A methionine on an exposed strand lay at the center of the site on the target, a DUF1491 family protein from Acetobacteraceae. With neighboring leucines it formed a nonpolar patch bordered by charged residues, against which a nanobody (VHH) binder was edited. None of these binders was made or assayed, and all structures and outcomes were computed.

Target sequence: MTEARLKTGLWARALMRLVQGQGHGAMLLKKGDEDAGALLIVLTDRQNQLVVLRVAALGQGWERLPMDDASALDAYLERQKRYDPDLWILEFTVHDVAEPIETILPGRMA

Starting binder: QVQLVESGGGLVQAGGSLRLSCAASGFTVRDNAMAWFRRAPGKEREFVAAISGGDDLIFYTDSVKGRFTISRDHAKNTVSLQMNSLRPEDTAVYYCATRDLEDGRKYWGQGTRVTVSA

Backbone model:
Amino acid sequence: MTEARLKTGLWARALMRLVQGQGHGAMLLKKGDEDAGALLIVLTDRQNQLVVLRVAALGQGWERLPMDDASALDAYLERQKRYDPDLWILEFTVHDVAEPIETILPGRMA
Amino acid sequence: QVQLVESGGGLVQAGGSLRLSCAASGFTVRDNAMAWFRRAPGKEREFVAAISGGDDLIFYTDSVKGRFTISRDHAKNTVSLQMNSLRPEDTAVYYCATRDLEDGRKYWGQGTRVTVSA
């Protein structure tokens, strides 16, 4: 029997609230399924660097996928939306994407 | 081409109100998420409010919740930020922004200045 996980809508809002409380930007780019949707985070900064965060394999922590530019980001997100139309996409605007904001992001837990 | 233009800034006394508008061209505000950010003198840009595309899911930073209201006007293709009970710490340049999922690019307006005097 697995433990219950947070519904994705609650998790997404918790992530956005935490980031907003630190003075970073947070924007919901695409709403997904409130109960069970997957979640991706786009990180960007003042230099327009781009990183995608996704849940790491085995569900612990976050994996970073650097994106070379907006075209690479577009291609990646289009592919992910095609695989999973229930996907949530958030964007966080931070000072420097090299600083690992994901170390403070809560995992999906009940 | 996507363009965002803010308006409505100005000088106001604490406790007063202002309404900011973000006029969009090159996309519809109905279909795209829109956010307001602000940058106070000497500080980093910070998130203020956002409204999702297609849905009216709305987020506010805690310091403005209950005082600021974000809304859309489809006829004018604008997003507005109604700012009530203004405080000196709300003084900043306010920017609207969106990421266009059709090209992956982020677009910013030039900003509108808000000054709240004590």

## Design 1: Arg99Leu, Gly104Tyr

In the binder's CDR3, Arg99 lay against target Leu29 and Leu73 and formed a salt bridge with Glu91, while Gly104 grazed target Ala70, Leu73 and Asp74. With leucine and tyrosine in their places, the design ranked far worse, and the start remained the working design. No reliable pose emerged. Leucine cannot form the salt bridge and tyrosine may have crowded the helix, so either could have been responsible.

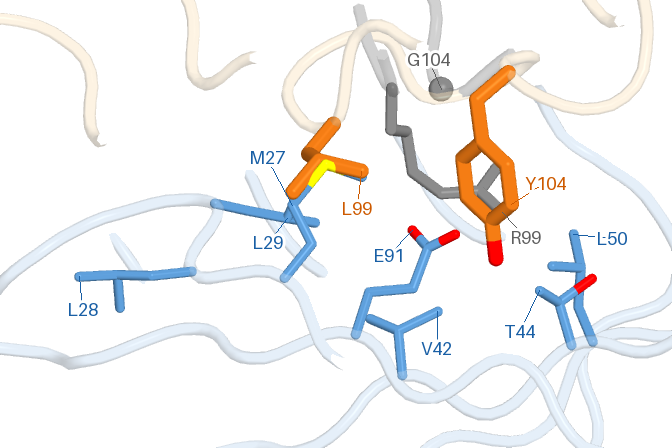
Arg99Leu and Gly104Tyr overlaid on the earlier pose near target Met27, Leu29 and Glu91, with old side chains gray, new ones orange and target residues blue. Only one of the repeated predictions is pictured each time, with dashes for its possible hydrogen bonds; the text counts only contacts that most of the models share.

## Design 2: Met34Thr, Glu102Arg

Binder Met34 in CDR1 only brushed target Met27, as Glu102 in CDR3 did target Asp74. Predicted binding was improved, and both edits entered the working design. The new contacts were equally faint. Replacing a negative charge with a positive one near Asp74 plausibly helped, although neither edit was tried alone.

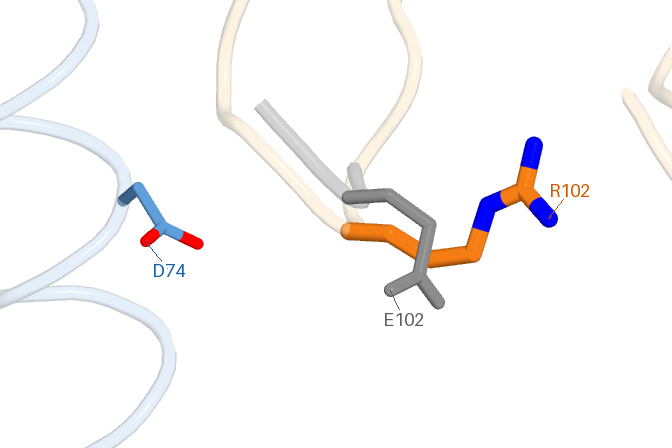
Glu102Arg beside target Asp74.

## Design 3: Gly104Phe

Phenylalanine replaced the binder glycine that skimmed the target helix at Ala70, Leu73 and Asp74. The design ranked far worse and was dropped. The ring lay against target Leu73, Asp74 and Leu77, but binder Tyr60 lost its backbone hydrogen bond to target Gln20. Accommodating the ring may have shifted the binder or strained CDR3.

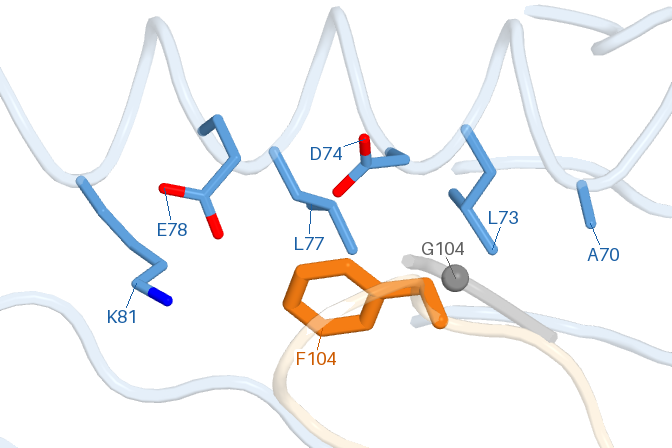
Gly104Phe with target Leu73, Asp74 and Leu77.

## Design 4: Asp100Thr

Binder Asp100 in CDR3 had no persistent contact with the target. Changing it to threonine reduced predicted binding, so aspartate stayed. Threonine had no lasting contact either, leaving the result unexplained by the interface; an effect on loop shape was possible.

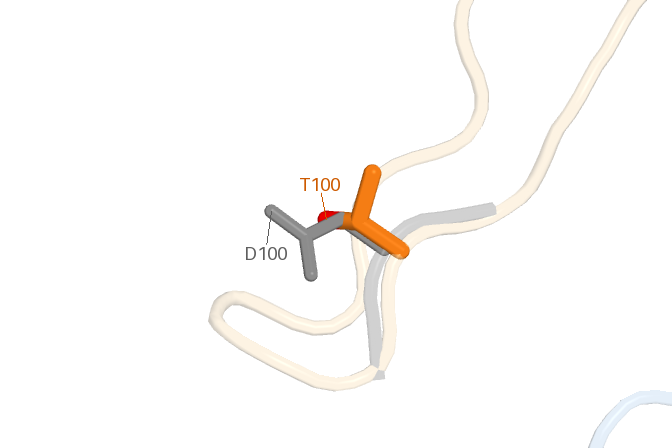
Asp100Thr, with no target residue near enough to draw.

## Design 5: Ser52Gly, Asp103Ser

Binder Ser52 in CDR2 rested on target Leu28 and hydrogen-bonded to its backbone, while Asp103 in CDR3 lightly touched target Ala70 and Asp74. The pair was predicted to stabilize the complex and was carried forward.

Gly52 and Ser103 made only slight contacts, but binder Gly53 gained a backbone-to-backbone hydrogen bond with target Leu28. Binder Ala33 also settled against target Leu29, while binder Ala35 eased away from target Met27. Removing the serine side chain may have let CDR2 approach the strand, and removing the aspartate may have relieved repulsion from Asp74.

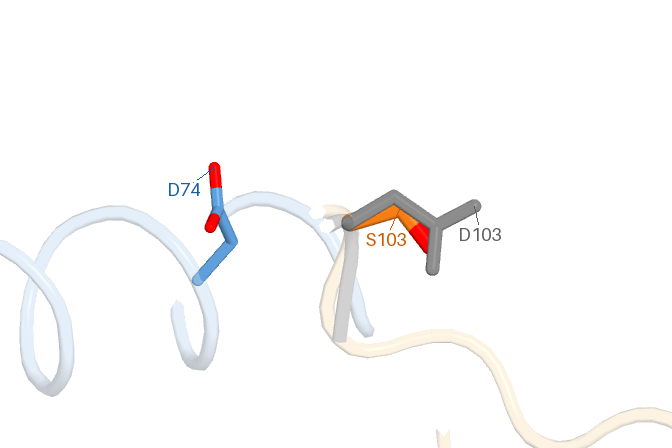
Asp103Ser beside target Asp74.

## Design 6: Thr34Ser, Gly52Lys, Asp55Asn, Ser103Asn

Binder Thr34, Gly52 and Ser103 made glancing contacts with target Met27, Leu28 and the Asp74 helix, respectively. Asp55 in CDR2 formed salt bridges with target Arg13 and Lys31, close to the like-charged Glu34. Predicted binding was greatly reduced, and none of the edits was kept. The binder could not be placed with confidence. Crowding by Lys52 and loss of the salt bridges were both plausible causes.

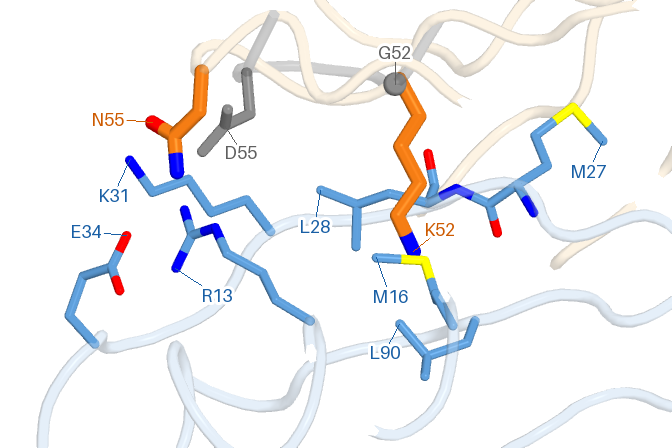
Asp55Asn and Gly52Lys overlaid on the earlier pose near target Arg13, Leu28, Lys31 and Glu34.

## Design 7: Ser103Asn

Binder Ser103, at the fringe of target Ala70, Ser71 and Asp74, was now edited alone. This design ranked better and became the working design. Asparagine touched the same residues just as lightly, so contacts did not explain the gain. The result suggested that the loss in design 6 arose from its other edits.

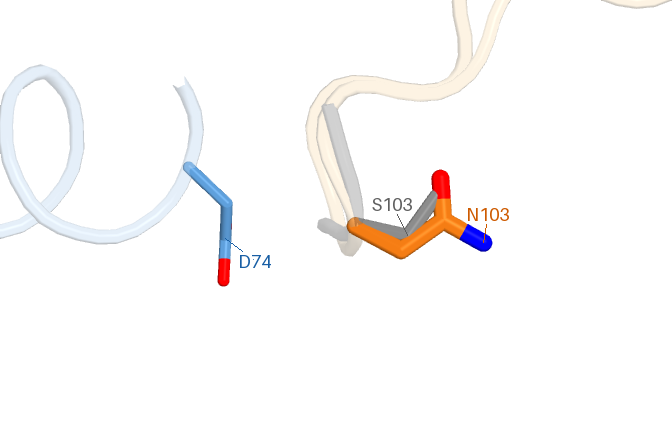
Ser103Asn beside target Asp74.

## Design 8: Gly104Phe, Lys106Arg

Binder Gly104 bordered the target helix, and Lys106 in CDR3 formed a salt bridge with target Glu91. Together the edits were predicted to destabilize the complex, and they were discarded. Arg106 kept the bridge, and Phe104 met target Asp74, Leu77, Glu78 and Ile89. Binder Asp55 gained contact with target Leu28, but framework Glu44 lost its hydrogen bond to target His95, again suggesting a shifted binder.

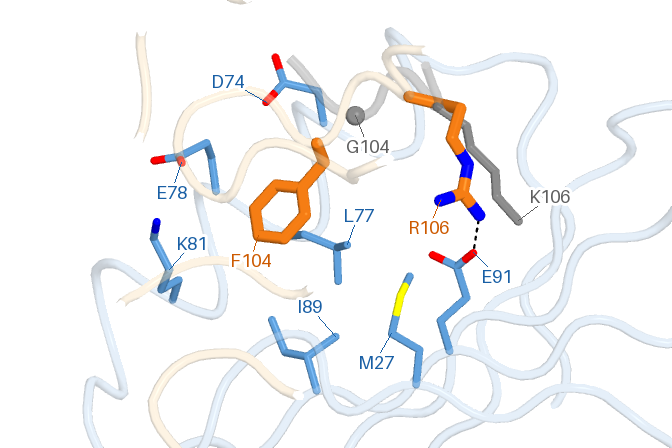
Gly104Phe and Lys106Arg with target Asp74, Leu77, Ile89 and Glu91.

## Design 9: Leu101Arg, Asn103Gly, Gly104Tyr, Lys106Tyr

In CDR3, Leu101 covered target Leu29, Asn103 and Gly104 skirted the helix, and Lys106 paired with target Glu91. The combination ranked far worse and was set aside. It gave no dependable pose. Putting a charge against Leu29, adding bulk at 104 and removing a partner of Glu91 could each have contributed.

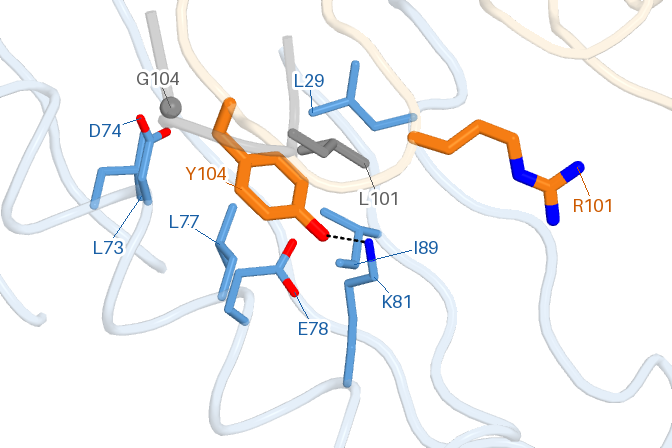
Gly104Tyr and Leu101Arg with target Leu29, Leu73, Asp74 and Leu77.

## Design 10: Ala33Asp, Gly104Lys

Binder Ala33 in CDR1 sat against target Met27 and Leu29, and Gly104 just reached the helix. Charging both positions sharply reduced predicted binding, and the working design stood. The pose was uncertain. Burying a carboxylate on a nonpolar patch is generally costly, but that effect could not be separated from the loss of glycine.

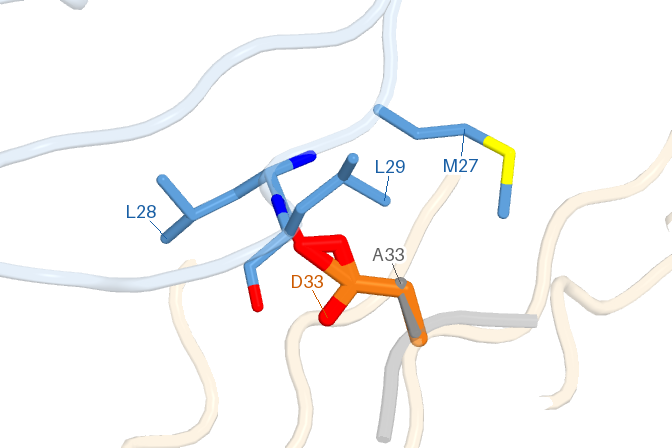
Ala33Asp with target Met27, Leu28 and Leu29.

## Design 11: Ala50Ser, Asp55Ser, Asn103Leu, Gly104Leu

In CDR2, Ala50 rested on target Met27 and Asp55 paired with target Lys31; binder Asn103 and Gly104 grazed the helix. These edits were predicted to destabilize the complex strongly and were not retained. No trustworthy pose was found. Possible causes included a hydroxyl against Met27, the missing salt bridge and a bulkier CDR3.

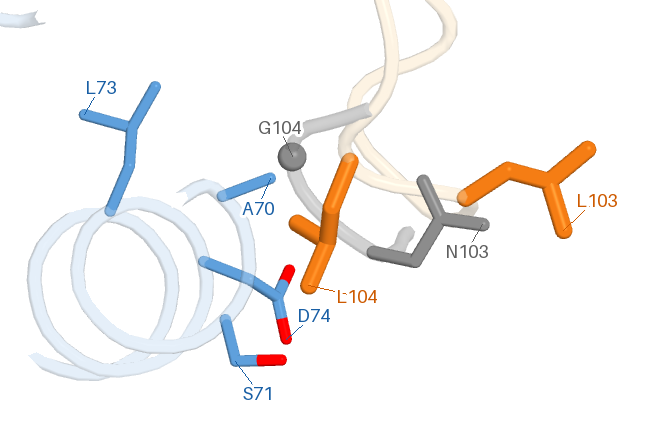
Gly104Leu and Asn103Leu with target Ala70, Ser71, Leu73 and Asp74.

## Design 12: Gly104Phe

Binder Gly104, still in light contact with target Ala70, Leu73 and Asp74, was replaced alone in the updated working design. The result ranked far worse, and glycine stayed. The ring reached target Asp74, Leu77, Lys81 and Ile89, while binder Glu44 lost its bond to target His95 and binder Asp55 shifted its packing from target Lys31 to Leu28. Added local contact apparently came at the expense of the wider fit.

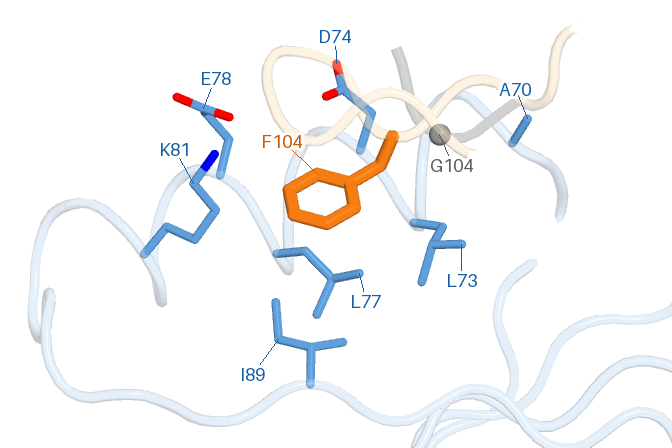
Gly104Phe with target Asp74, Leu77, Lys81 and Ile89.

## Design 13: Thr34Tyr, Ala35Met

Binder Thr34 and Ala35 in CDR1 each had marginal contact with target Met27. Enlarging both left predicted binding much reduced, and neither edit was kept. Tyr34 remained marginal, Met35 pressed against target Gly25, Ala26 and Met27, and binder Lys106 gained a hydrogen bond to target Thr93. These gains did not explain the loss. Position 34 usually faces the nanobody core, where tyrosine may have fitted poorly.

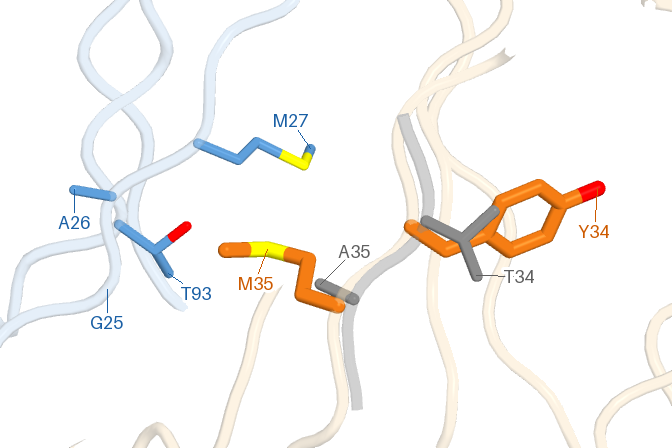
Ala35Met and Thr34Tyr with target Gly25, Ala26, Met27 and Thr93.

## Design 14: Asp100Thr, Lys106Arg

Binder Asp100 had no steady target partner, whereas Lys106 paired with target Glu91. The design ranked far worse and was dropped. Thr100 stayed clear of the target, and Arg106 both kept the bridge and hydrogen-bonded to target Thr93, so contacts offered no explanation. Design 4 pointed to the threonine, though arginine may have shared the cost.

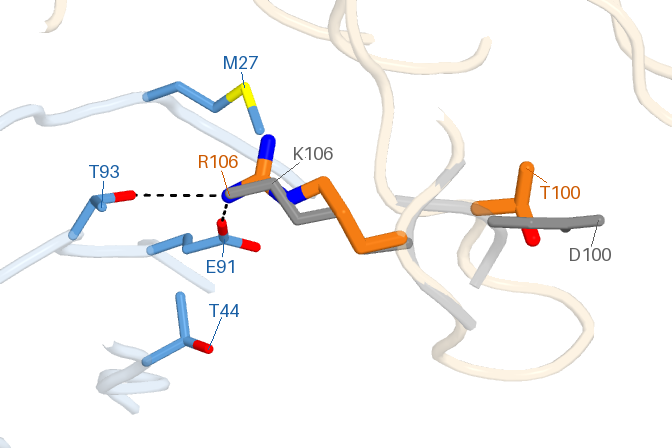
Lys106Arg and Asp100Thr with target Met27, Thr44, Glu91 and Thr93.

## Design 15: Thr34Met, Gly53Ala, Asp55Glu, Phe59Leu

Binder Thr34 brushed target Met27. In CDR2, Gly53 bonded to the backbone of target Leu28, Asp55 paired with target Lys31 near Glu34, and Phe59 lay on target Met16, Arg17 and Gln20. Predicted binding was improved, and all four edits joined the working design.

The restored Met34 remained peripheral, Ala53 preserved the backbone bond, Glu55 had no lasting contact, and Leu59 met target Ala26. Framework Phe47 gained contact with target Gln20 and His24, and binder Lys106 bonded to target Thr93. The smaller residue at 59 may have let the framework settle closer, but no edit was isolated.

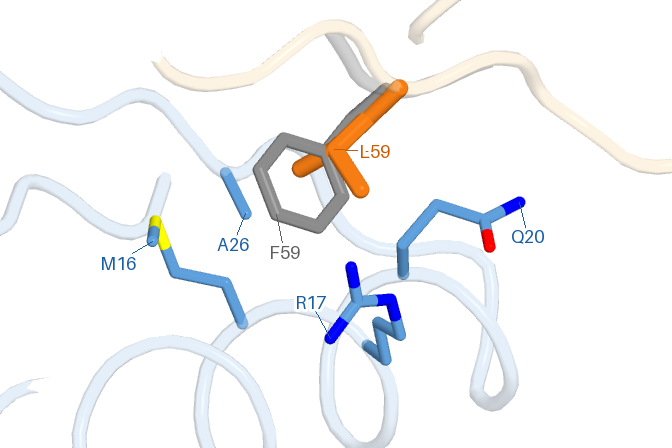
Phe59Leu with target Met16, Arg17, Gln20 and Ala26.

## Design 16: Ala35Tyr, Asp56Glu, Leu59Val, Gly104Gln

Binder Ala35 and Gly104 lightly touched target Met27 and the helix, respectively. In CDR2, Asp56 formed a salt bridge with target Arg13, and Leu59 rested on target Ala26. The edits were predicted to destabilize the complex severely and were rejected. No convincing pose resulted; added bulk at 35 or 104 was a plausible cause.

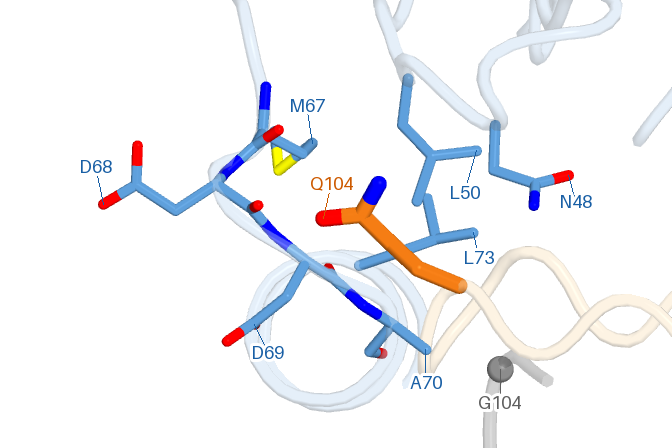
Gly104Gln overlaid on the earlier pose near target Leu50, Ala70 and Leu73.

## The final design

Design 15 was the best overall and ranked far better than the start, with a confidently predicted interface. It carried Ser52Gly, Gly53Ala, Asp55Glu, Phe59Leu, Glu102Arg and Asp103Asn.

Final binder: QVQLVESGGGLVQAGGSLRLSCAASGFTVRDNAMAWFRRAPGKEREFVAAIGAGEDLILYTDSVKGRFTISRDHAKNTVSLQMNSLRPEDTAVYYCATRDLRNGRKYWGQGTRVTVSA

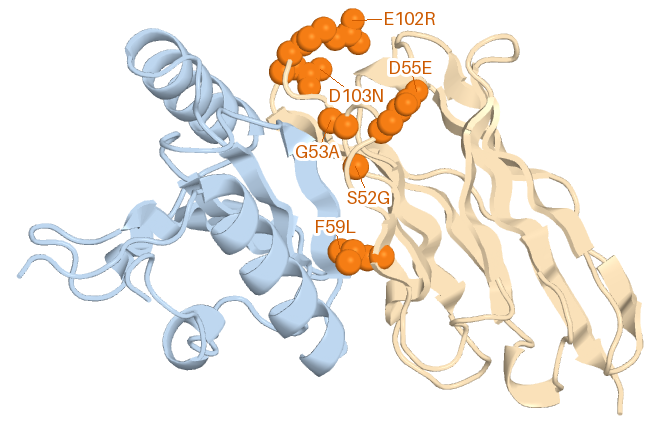
The final complex, with the target pale blue, the binder pale orange and side chains differing from the start as orange spheres.

The predictions favored compact nonpolar binder residues over the target's strand: Ala33 and Ala50 on Met27, Leu59 on Ala26, and Leu101 on Leu29. Small residues at binder positions 52 and 53 accompanied a backbone bond to target Leu28. Binder Phe37, Phe47 and Leu57 extended the packing to target Thr93, Gln20 and Met16, respectively.

Around this patch, the favored design paired opposite charges: binder Arg99 and Lys106 with target Glu91, binder Glu44 with target Arg46, and binder Asp56 with target Arg13. Near target Asp74, the predictions leaned toward positive or neutral polar residues at binder positions 102 and 103.

They most consistently disfavored replacing binder Gly104, although only phenylalanine was tried there alone. Threonine in place of Asp100 also fared poorly, as did combinations that put a charge at binder position 33 or 52, or a large side chain at 35.